# Side-chain replacements in a minibinder against a STAS/SEC14 domain protein

The target was a STAS/SEC14 domain-containing protein from Pseudoalteromonas.

Target sequence: MQTLSTSITYDESTSLVMMTLRGVVTAEDVIKTYQRANQYAQDYKSSKLLIDVTELEHNFAAIDIVSLMPKVANALQNIKLARVVSFDGYMHDLFLQKAKRFGITVENFDCFKSAKLWLSNA

Starting binder sequence: SLTPEERRRRAYYLRRARSFERRQREGPGAVSPEDPGLPPPLTPAQAADLKVVLRLLDADDQN

This is the structural model for those sequences.
Amino acid sequence: MQTLSTSITYDESTSLVMMTLRGVVTAEDVIKTYQRANQYAQDYKSSKLLIDVTELEHNFAAIDIVSLMPKVANALQNIKLARVVSFDGYMHDLFLQKAKRFGITVENFDCFKSAKLWLSNA
Amino acid sequence: SLTPEERRRRAYYLRRARSFERRQREGPGAVSPEDPGLPPPLTPAQAADLKVVLRLLDADDQN
């Protein structure tokens, strides 16, 4: 597990926690990332997270998406999550489907504009 | 039910998996109308993983 680059900021005008992930993640990295995002949201009293995963690669098997989801769902209990994804990211499609099954309020988008618009709706 | 975008992404993934199987069967030079514009060939590990993803996605759609 090597070069995971993380950027996280808070945008006051939209009240969004904004995050970018680049590089390679393990299943544990995914869990820690959402736990950290939740903490950042709590610190800024925000419940909305926009995460850019368009350049993210997964170093774990697809079945492990199911295994990691209970901890991710726990971290995101009070978060509305928008994910900006690459078109060829089949792991991201699986993540979305399973996240919804575990009760996460989440959607994937192909651009930032639509992600921000969705987050502004409630 | 699947949105148009979900259906298009699913079709793309299927084409990638079929391109891998064709290359396994026919060798590195195999080309078909379904191949143009595809990214580099999947590794065997990636192809296996993609098949798992497609199976899991389809199972969820049945429910």
């Amino acid at each position: 597990m090597q070069t995971l680059s993380t950027s996280i900021t808070y945008d006051e005008s939209t009240s969004l926690v904004m995050m970018t992930l680049r590089g390679v993640v393990t299943a544990e990295d995914v869990i820690k990332t959402y736990q950290r995002a939740n903490q950042y949201a709590q610190d800024y009293k925000s419940s909305k997270l926009l995460i850019d995963v368009t350049e993210l690669e997964h170093n774990f098997a697809a079945i492990d998406i199911v295994s990691l989801m209970p901890k991710v769902a726990n971290a995101l209990q009070n978060i509305k999550l928008a994910r900006v994804v690459s078109f060829d990211g089949y792991m991201h499609d699986l993540f979305l489907q399973k996240a919804k099954r575990f009760g996460i309020t989440v959607e994937n988008f192909d651009c930032f504009k639509s992600a921000k618009l969705w987050l502004s709706n409630a | 039910s699947l949105t148009p975008e979900e259906r298009r992404r699913r079709a793309y993934y299927l084409r990638r998996a079929r391109s891998f199987e064709r290359r396994q069967r026919e060798g590195p030079g195999a080309v078909s109308p379904e191949d143009p514009g595809l990214p580099p060939p999947l590794t065997p590990a990636q192809a296996a993983d993609l098949k798992v993803v497609l199976r899991l996605l389809d199972a969820d759609d049945q429910n």

All structures and changes in binding described here were predicted by computation, and none was measured.

## Round 1: Leu50Phe

Leu50Phe ranked lower than the starting design, which remained the template (the best design so far, on which each variant was built). The replacement put an aromatic ring in place of a branched aliphatic side chain in the binder's second helix. Neither version could be placed reliably on the target, so no contact explained the drop.

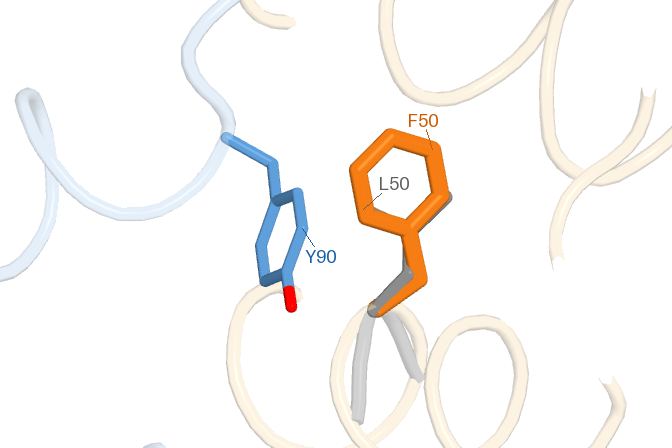
Leu50Phe and target Tyr90, with the old side chain in gray, the new one in orange and the target residue in blue. In every panel, a dashed line is a polar contact in that particular model; only those that persist from model to model count as bonds in the text.

## Round 2: Leu57Ile + Asp60Leu

Leu57Ile + Asp60Leu ranked about level with the template and was not kept. The pair reshaped one hydrophobic side chain and removed a negative charge near the end of helix 2, but the binding mode stayed uncertain.

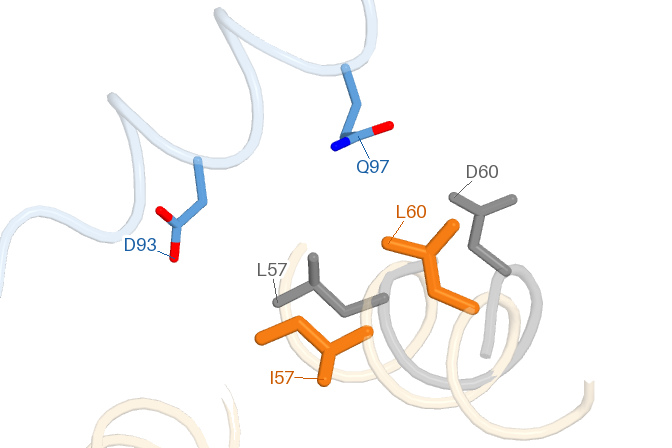
Leu57Ile + Asp60Leu with target Asp93 and Gln97, the old binder superimposed on the new pose.

## Round 3: Val53Phe + Asp61Leu

Val53Phe + Asp61Leu was inferior by the score. Both replacements added hydrophobic bulk to helix 2 without settling the binder into a definite position, and their separate effects could not be told apart.

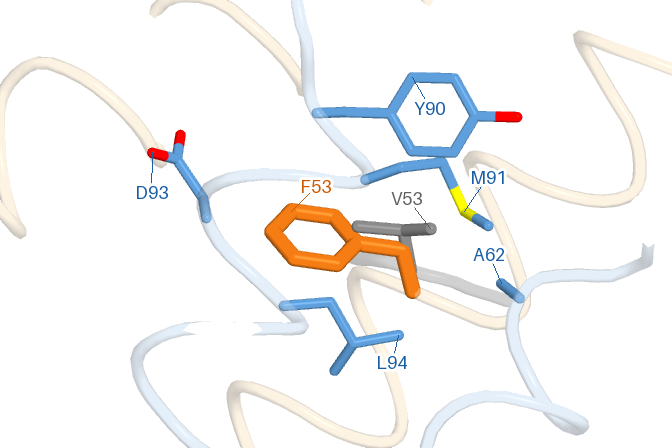
Val53Phe with target Ala62, Tyr90, Met91, Asp93 and Leu94.

## Round 4: Leu56Lys

With Leu56Lys, the design ranked lower. A hydrophobic side chain on helix 2 became a flexible, positively charged one. The position may have needed nonpolar character, although there were no dependable contacts to confirm that.

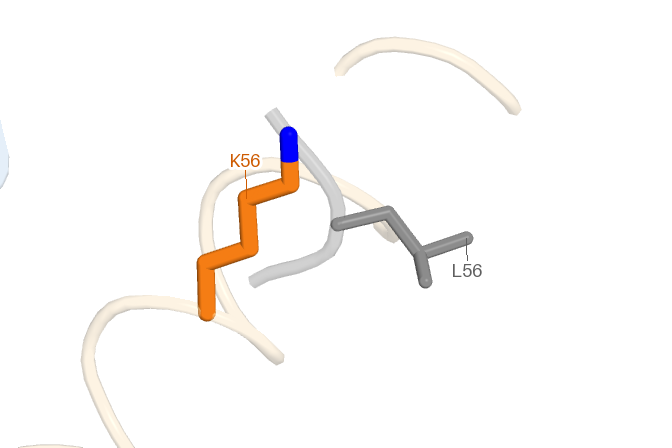
Leu56Lys, the old binder overlaid on the new pose, with no target residue near enough to draw.

## Round 5: Arg8Trp

Arg8Trp ranked below the template. It exchanged a positive charge on helix 1 for a large indole ring. The binder's placement was unresolved before and after, leaving the cause open.

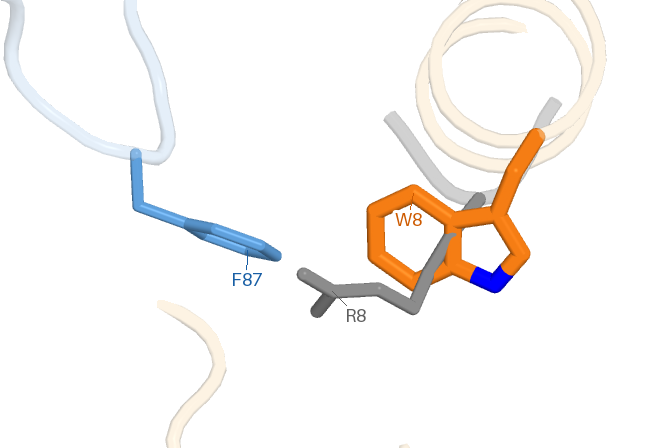
Arg8Trp with target Phe87.

## Round 6: Leu57Val + Asp60Glu

By the score, Leu57Val + Asp60Glu was inferior to the template. These conservative replacements in helix 2 shortened a hydrophobic side chain and lengthened an acidic one. No trustworthy complex emerged to show which mattered.

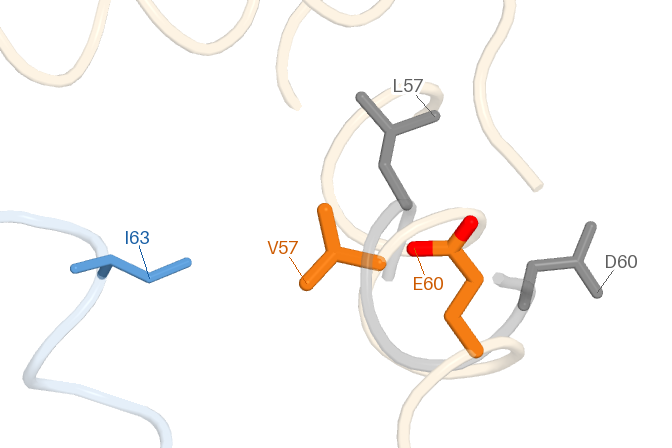
Leu57Val + Asp60Glu with target Ile63, the old binder superimposed on the new pose.

## Round 7: Asp49Phe

The Asp49Phe variant ranked lower. Trading a carboxylate on helix 2 for a phenyl ring offered more nonpolar surface, but the modelled arrangement remained too uncertain to interpret.

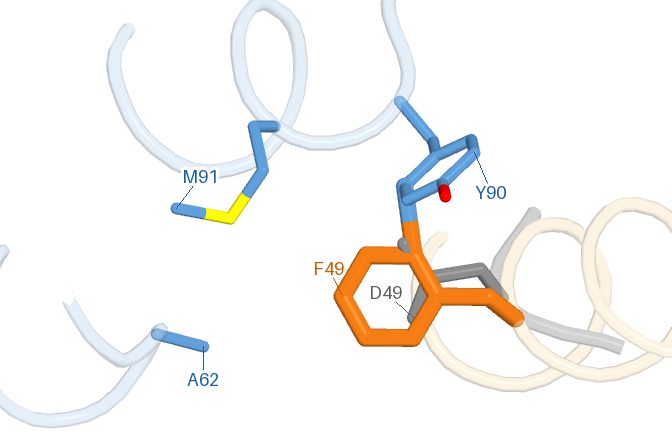
Asp49Phe with target Ala62, Tyr90 and Met91, the old binder overlaid on the new pose.

## Round 8: Leu57Arg + Asp60Leu

Leu57Arg + Asp60Leu ranked lower than the template, again without a reliable placement. It differed from the neutral variant of round 2 only in having arginine instead of isoleucine at binder position 57, which suggested that a hydrophobic residue suited this part of helix 2 better than a charged one.

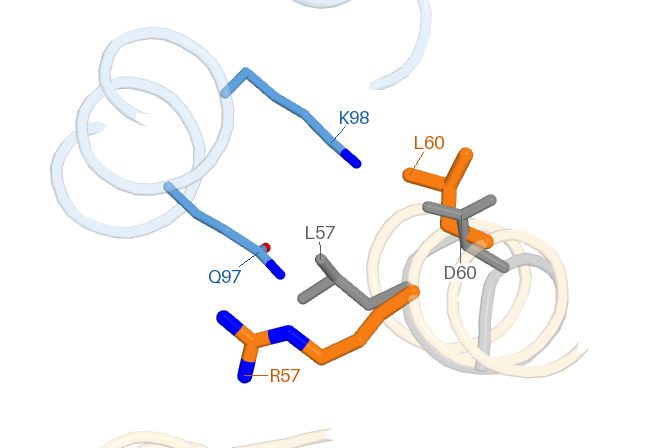
Leu57Arg + Asp60Leu with target Gln97 and Lys98, the old binder aligned to the new pose.

## Round 9: Arg9Pro

Arg9Pro came out inferior by the score, so the starting design stayed as the template. Proline lacks the backbone amide hydrogen used in helical hydrogen bonding and may have disturbed helix 1. That inference rested on general chemistry, since neither complex was well defined.

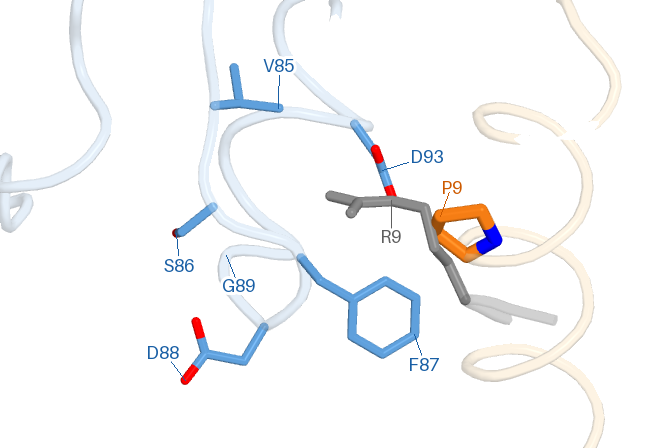
Arg9Pro with target Val85, Ser86, Phe87, Asp88, Gly89 and Asp93.

## Round 10: Tyr12Met + Arg16Trp

Tyr12Met + Arg16Trp ranked far higher and became the template. Where the binder had lacked a clear position, it now had a confidently predicted one. The two residues lay about a turn apart on helix 1, with Met12 resting against target Phe87 and Asp88, and Trp16 against target Asp88 and Tyr90.

Those target residues formed a patch where a loop ran into a helix. A flexible methionine and a broad indole plausibly covered its aromatic surfaces better than tyrosine and charged arginine had. Because the replacements arrived together, neither could take the credit alone.

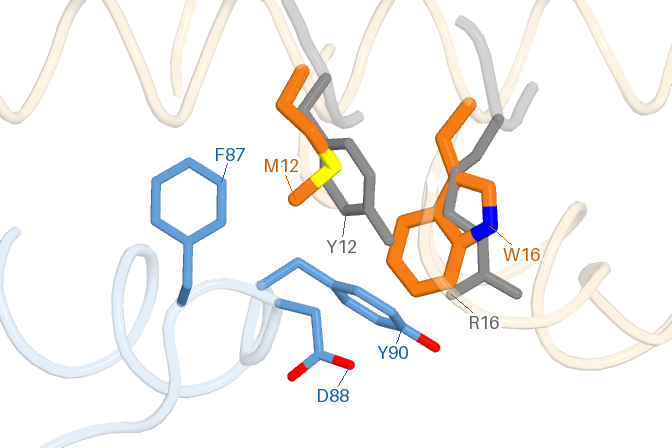
Tyr12Met + Arg16Trp with target Phe87, Asp88 and Tyr90.

## Round 11: Leu56Gly

Leu56Gly ranked far lower than the new template. Binder Leu56 had nestled against target Ile63 and Leu94, and with glycine there the complex was no longer predicted with confidence. Glycine both removed the side chain and probably made helix 2 less stable. Since helix-compatible lysine had also ranked lower in round 4, the likely common cause was the loss of a hydrophobic partner for those two aliphatic residues.

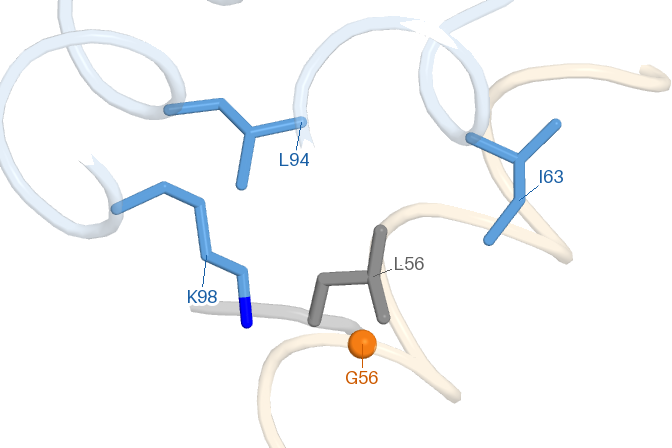
Leu56Gly with target Ile63, Leu94 and Lys98.

## Round 12: Leu14Arg

Leu14Arg was superior by the score and was carried forward. Neither side chain at this helix 1 position touched the target consistently, and the only contact change was that binder Asp49 stopped packing against target Ala62. The contacts therefore did not explain the gain. Arginine may simply have been more suitable than leucine at a position outside the interface.

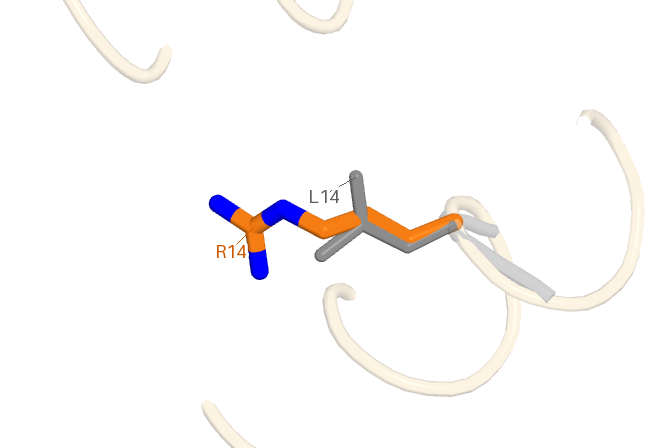
Leu14Arg, with no target residue close enough to be shown.

## Round 13: Pro39Tyr

With Pro39Tyr the design ranked lower, and proline stayed. Pro39, in the binder's loop between the helices, had lain against target Asp88, whereas the larger tyrosine found no lasting contact. Proline's rigid ring may have held the loop in a shape that brought it up to the target.

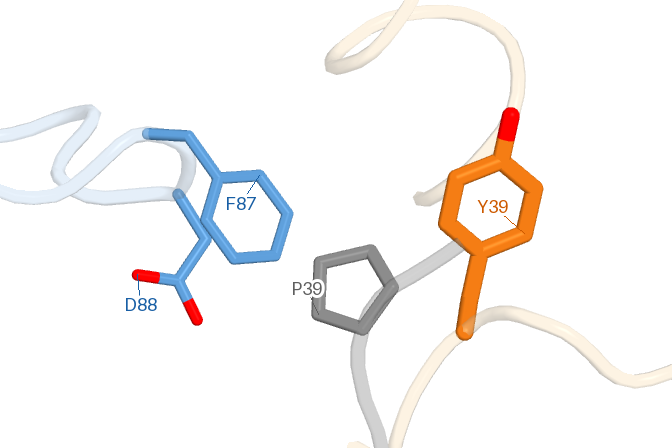
Pro39Tyr with target Phe87 and Asp88.

## Round 14: Tyr13Leu

Tyr13Leu ranked higher and joined the template. On helix 1, Tyr13 had touched target Asp88, Tyr90 and Asp93 and made a hydrogen bond to Asp93. Leucine kept only the packing against Tyr90 and Asp93.

Other contacts shifted too. Binder Glu6 gained packing against target Leu96 and a salt bridge with target Lys100, though it also approached the like charge of target Glu107. Binder Glu5 was no longer close to the like charge of target Asp110. Hydrogen bonds from binder Arg9 and Asp49 to the target backbone, at Ser86 and Ala62 respectively, disappeared. The smaller side chain may have let helix 1 seat itself more favorably, enough to outweigh the lost hydrogen bonds.

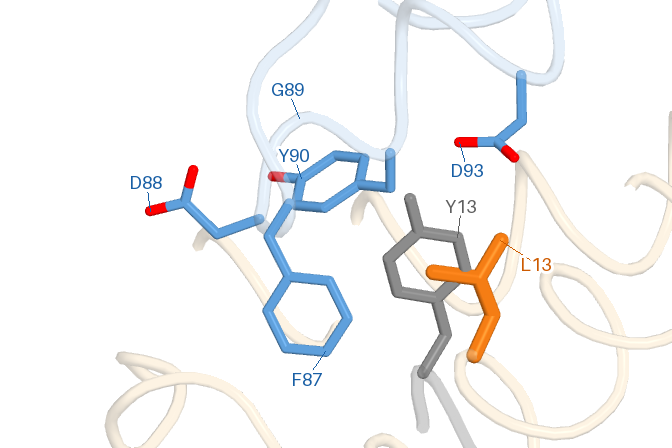
Tyr13Leu with target Phe87, Asp88, Gly89, Tyr90 and Asp93.

## Round 15: Trp16Tyr

Trp16Tyr was far inferior by the score and was dropped. Tryptophan had spanned target Asp88 and Tyr90, while tyrosine only grazed Asp88. Further along helix 1, binder Glu6 drew away from target Leu96 and Glu107, and binder Arg9 lost its packing against target Asp93. An aromatic ring alone was apparently insufficient here, and the larger indole was probably needed to reach Tyr90 and steady the helix.

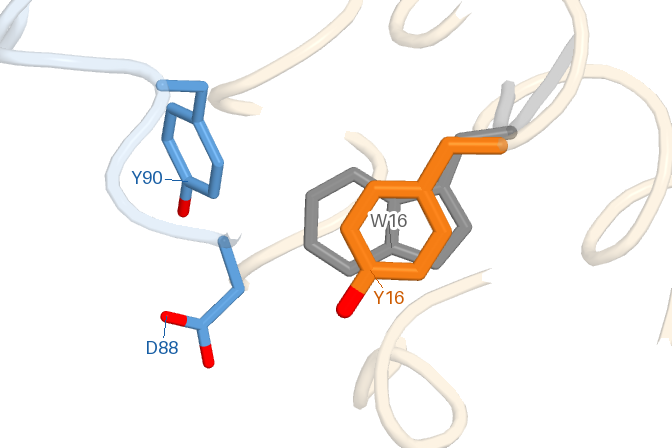
Trp16Tyr with target Asp88 and Tyr90.

## Round 16: Leu13Ala

Leu13Ala ranked far below the template. Leucine's packing against target Tyr90 and Asp93 vanished, and alanine made no persistent contact. Binder Glu6 lost its salt bridge with target Lys100 and its proximity to Glu107. Binder Arg9 traded its hydrogen bond to the target Phe87 backbone for packing against that residue and a salt bridge with target Asp110, whose negative charge again lay near binder Glu5.

Together with round 14, this suggested a preferred size at position 13: alanine was probably too small to fill the space, and tyrosine bulkier than ideal.

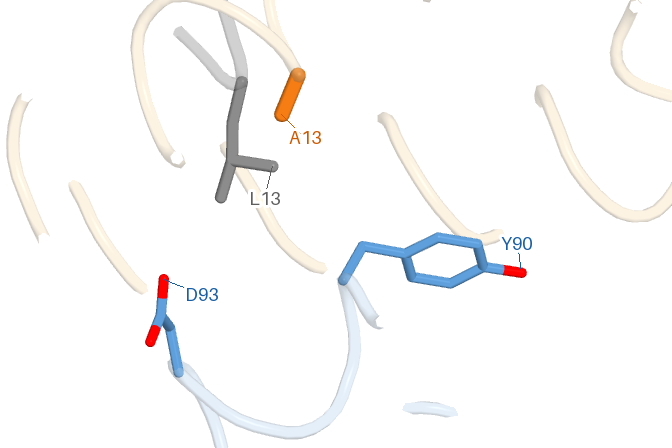
Leu13Ala with target Tyr90 and Asp93.

## Round 17: Met12Trp

The Met12Trp variant ranked lower, so methionine was retained. Both side chains lay against target Phe87, and the backbone of binder Gln46 gained a hydrogen bond to target Tyr90. However, binder Glu6 lost its packing against target Leu96 and its salt bridge with Lys100, along with its proximity to Glu107. The rigid ring may have displaced helix 1. A preference for a flexible side chain would also fit round 10, where methionine replaced tyrosine.

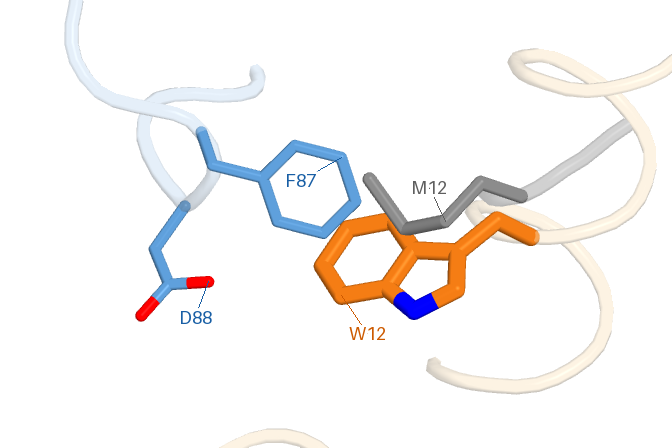
Met12Trp with target Phe87 and Asp88.

## Round 18: Gly37Asn

Gly37Asn left the ranking essentially unchanged and was not adopted. Either residue at this binder loop position merely brushed target Phe87, consistent with a peripheral role. Binder Gln46 lost its packing against target Tyr90 at no evident cost.

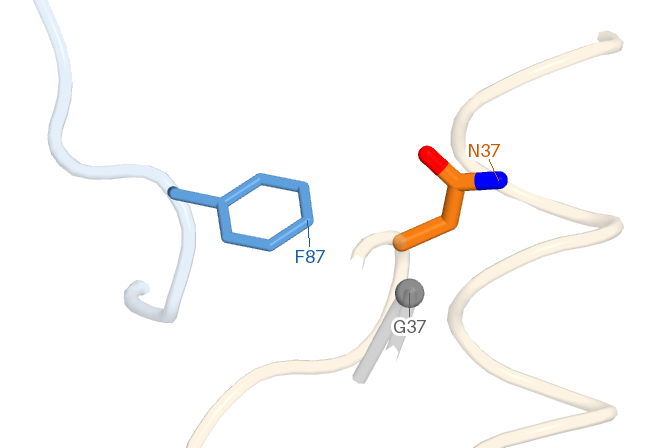
Gly37Asn with target Phe87.

## What the predictions favored

The best design overall was the template from round 14, carrying Tyr12Met + Tyr13Leu + Leu14Arg + Arg16Trp. It ranked far higher than the start and had a confidently predicted interface.

Final binder sequence: SLTPEERRRRAMLRRWARSFERRQREGPGAVSPEDPGLPPPLTPAQAADLKVVLRLLDADDQN

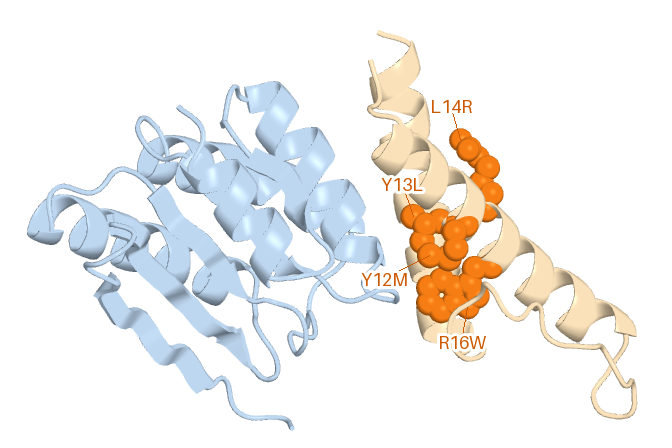
The whole final complex, with the target in pale blue, the binder in pale orange and the side chains that differ from the start as orange spheres.

On binder helix 1, the predictions favored closely fitted hydrophobic side chains facing target Phe87, Asp88, Tyr90 and Asp93: flexible methionine at 12, medium-sized leucine at 13 and tryptophan at 16. Charged residues bordered this patch. Binder Arg9 formed a salt bridge with target Asp93 and a hydrogen bond to the Phe87 backbone, while binder Glu6 paired with target Lys100. Proline was preferred at binder position 39, against target Phe87 and Asp88, and arginine at position 14, outside the interface.

Helix 2 supplied the rest of the modelled interface. Binder Leu56 sat against target Ala62, Ile63 and Leu94 and appeared to need a substantial nonpolar side chain. Binder Gln46, Asp49, Leu50 and Val53 gathered around target Tyr90, binder Val52 met target Ala62, and binder Leu57 lay against target Asp93, Leu94 and Gln97. At the helix end, binder Asp60 formed salt bridges with target Lys98 and Arg101, and binder Asp61 hydrogen-bonded to target Gln97. That suggested a role for acidic residues there, although neither was replaced on its own.

The predictions most strongly disfavored shrinking binder Leu13, Trp16 or Leu56. They also went against tryptophan at 12 and tyrosine at 13 or 39 and, in the starting background, against proline at 9, lysine at 56 and new aromatic rings at 8, 49 or 50. Added bulk alone was not rewarded, and the favored side chains were those whose size and shape appeared to match the target surface opposite them.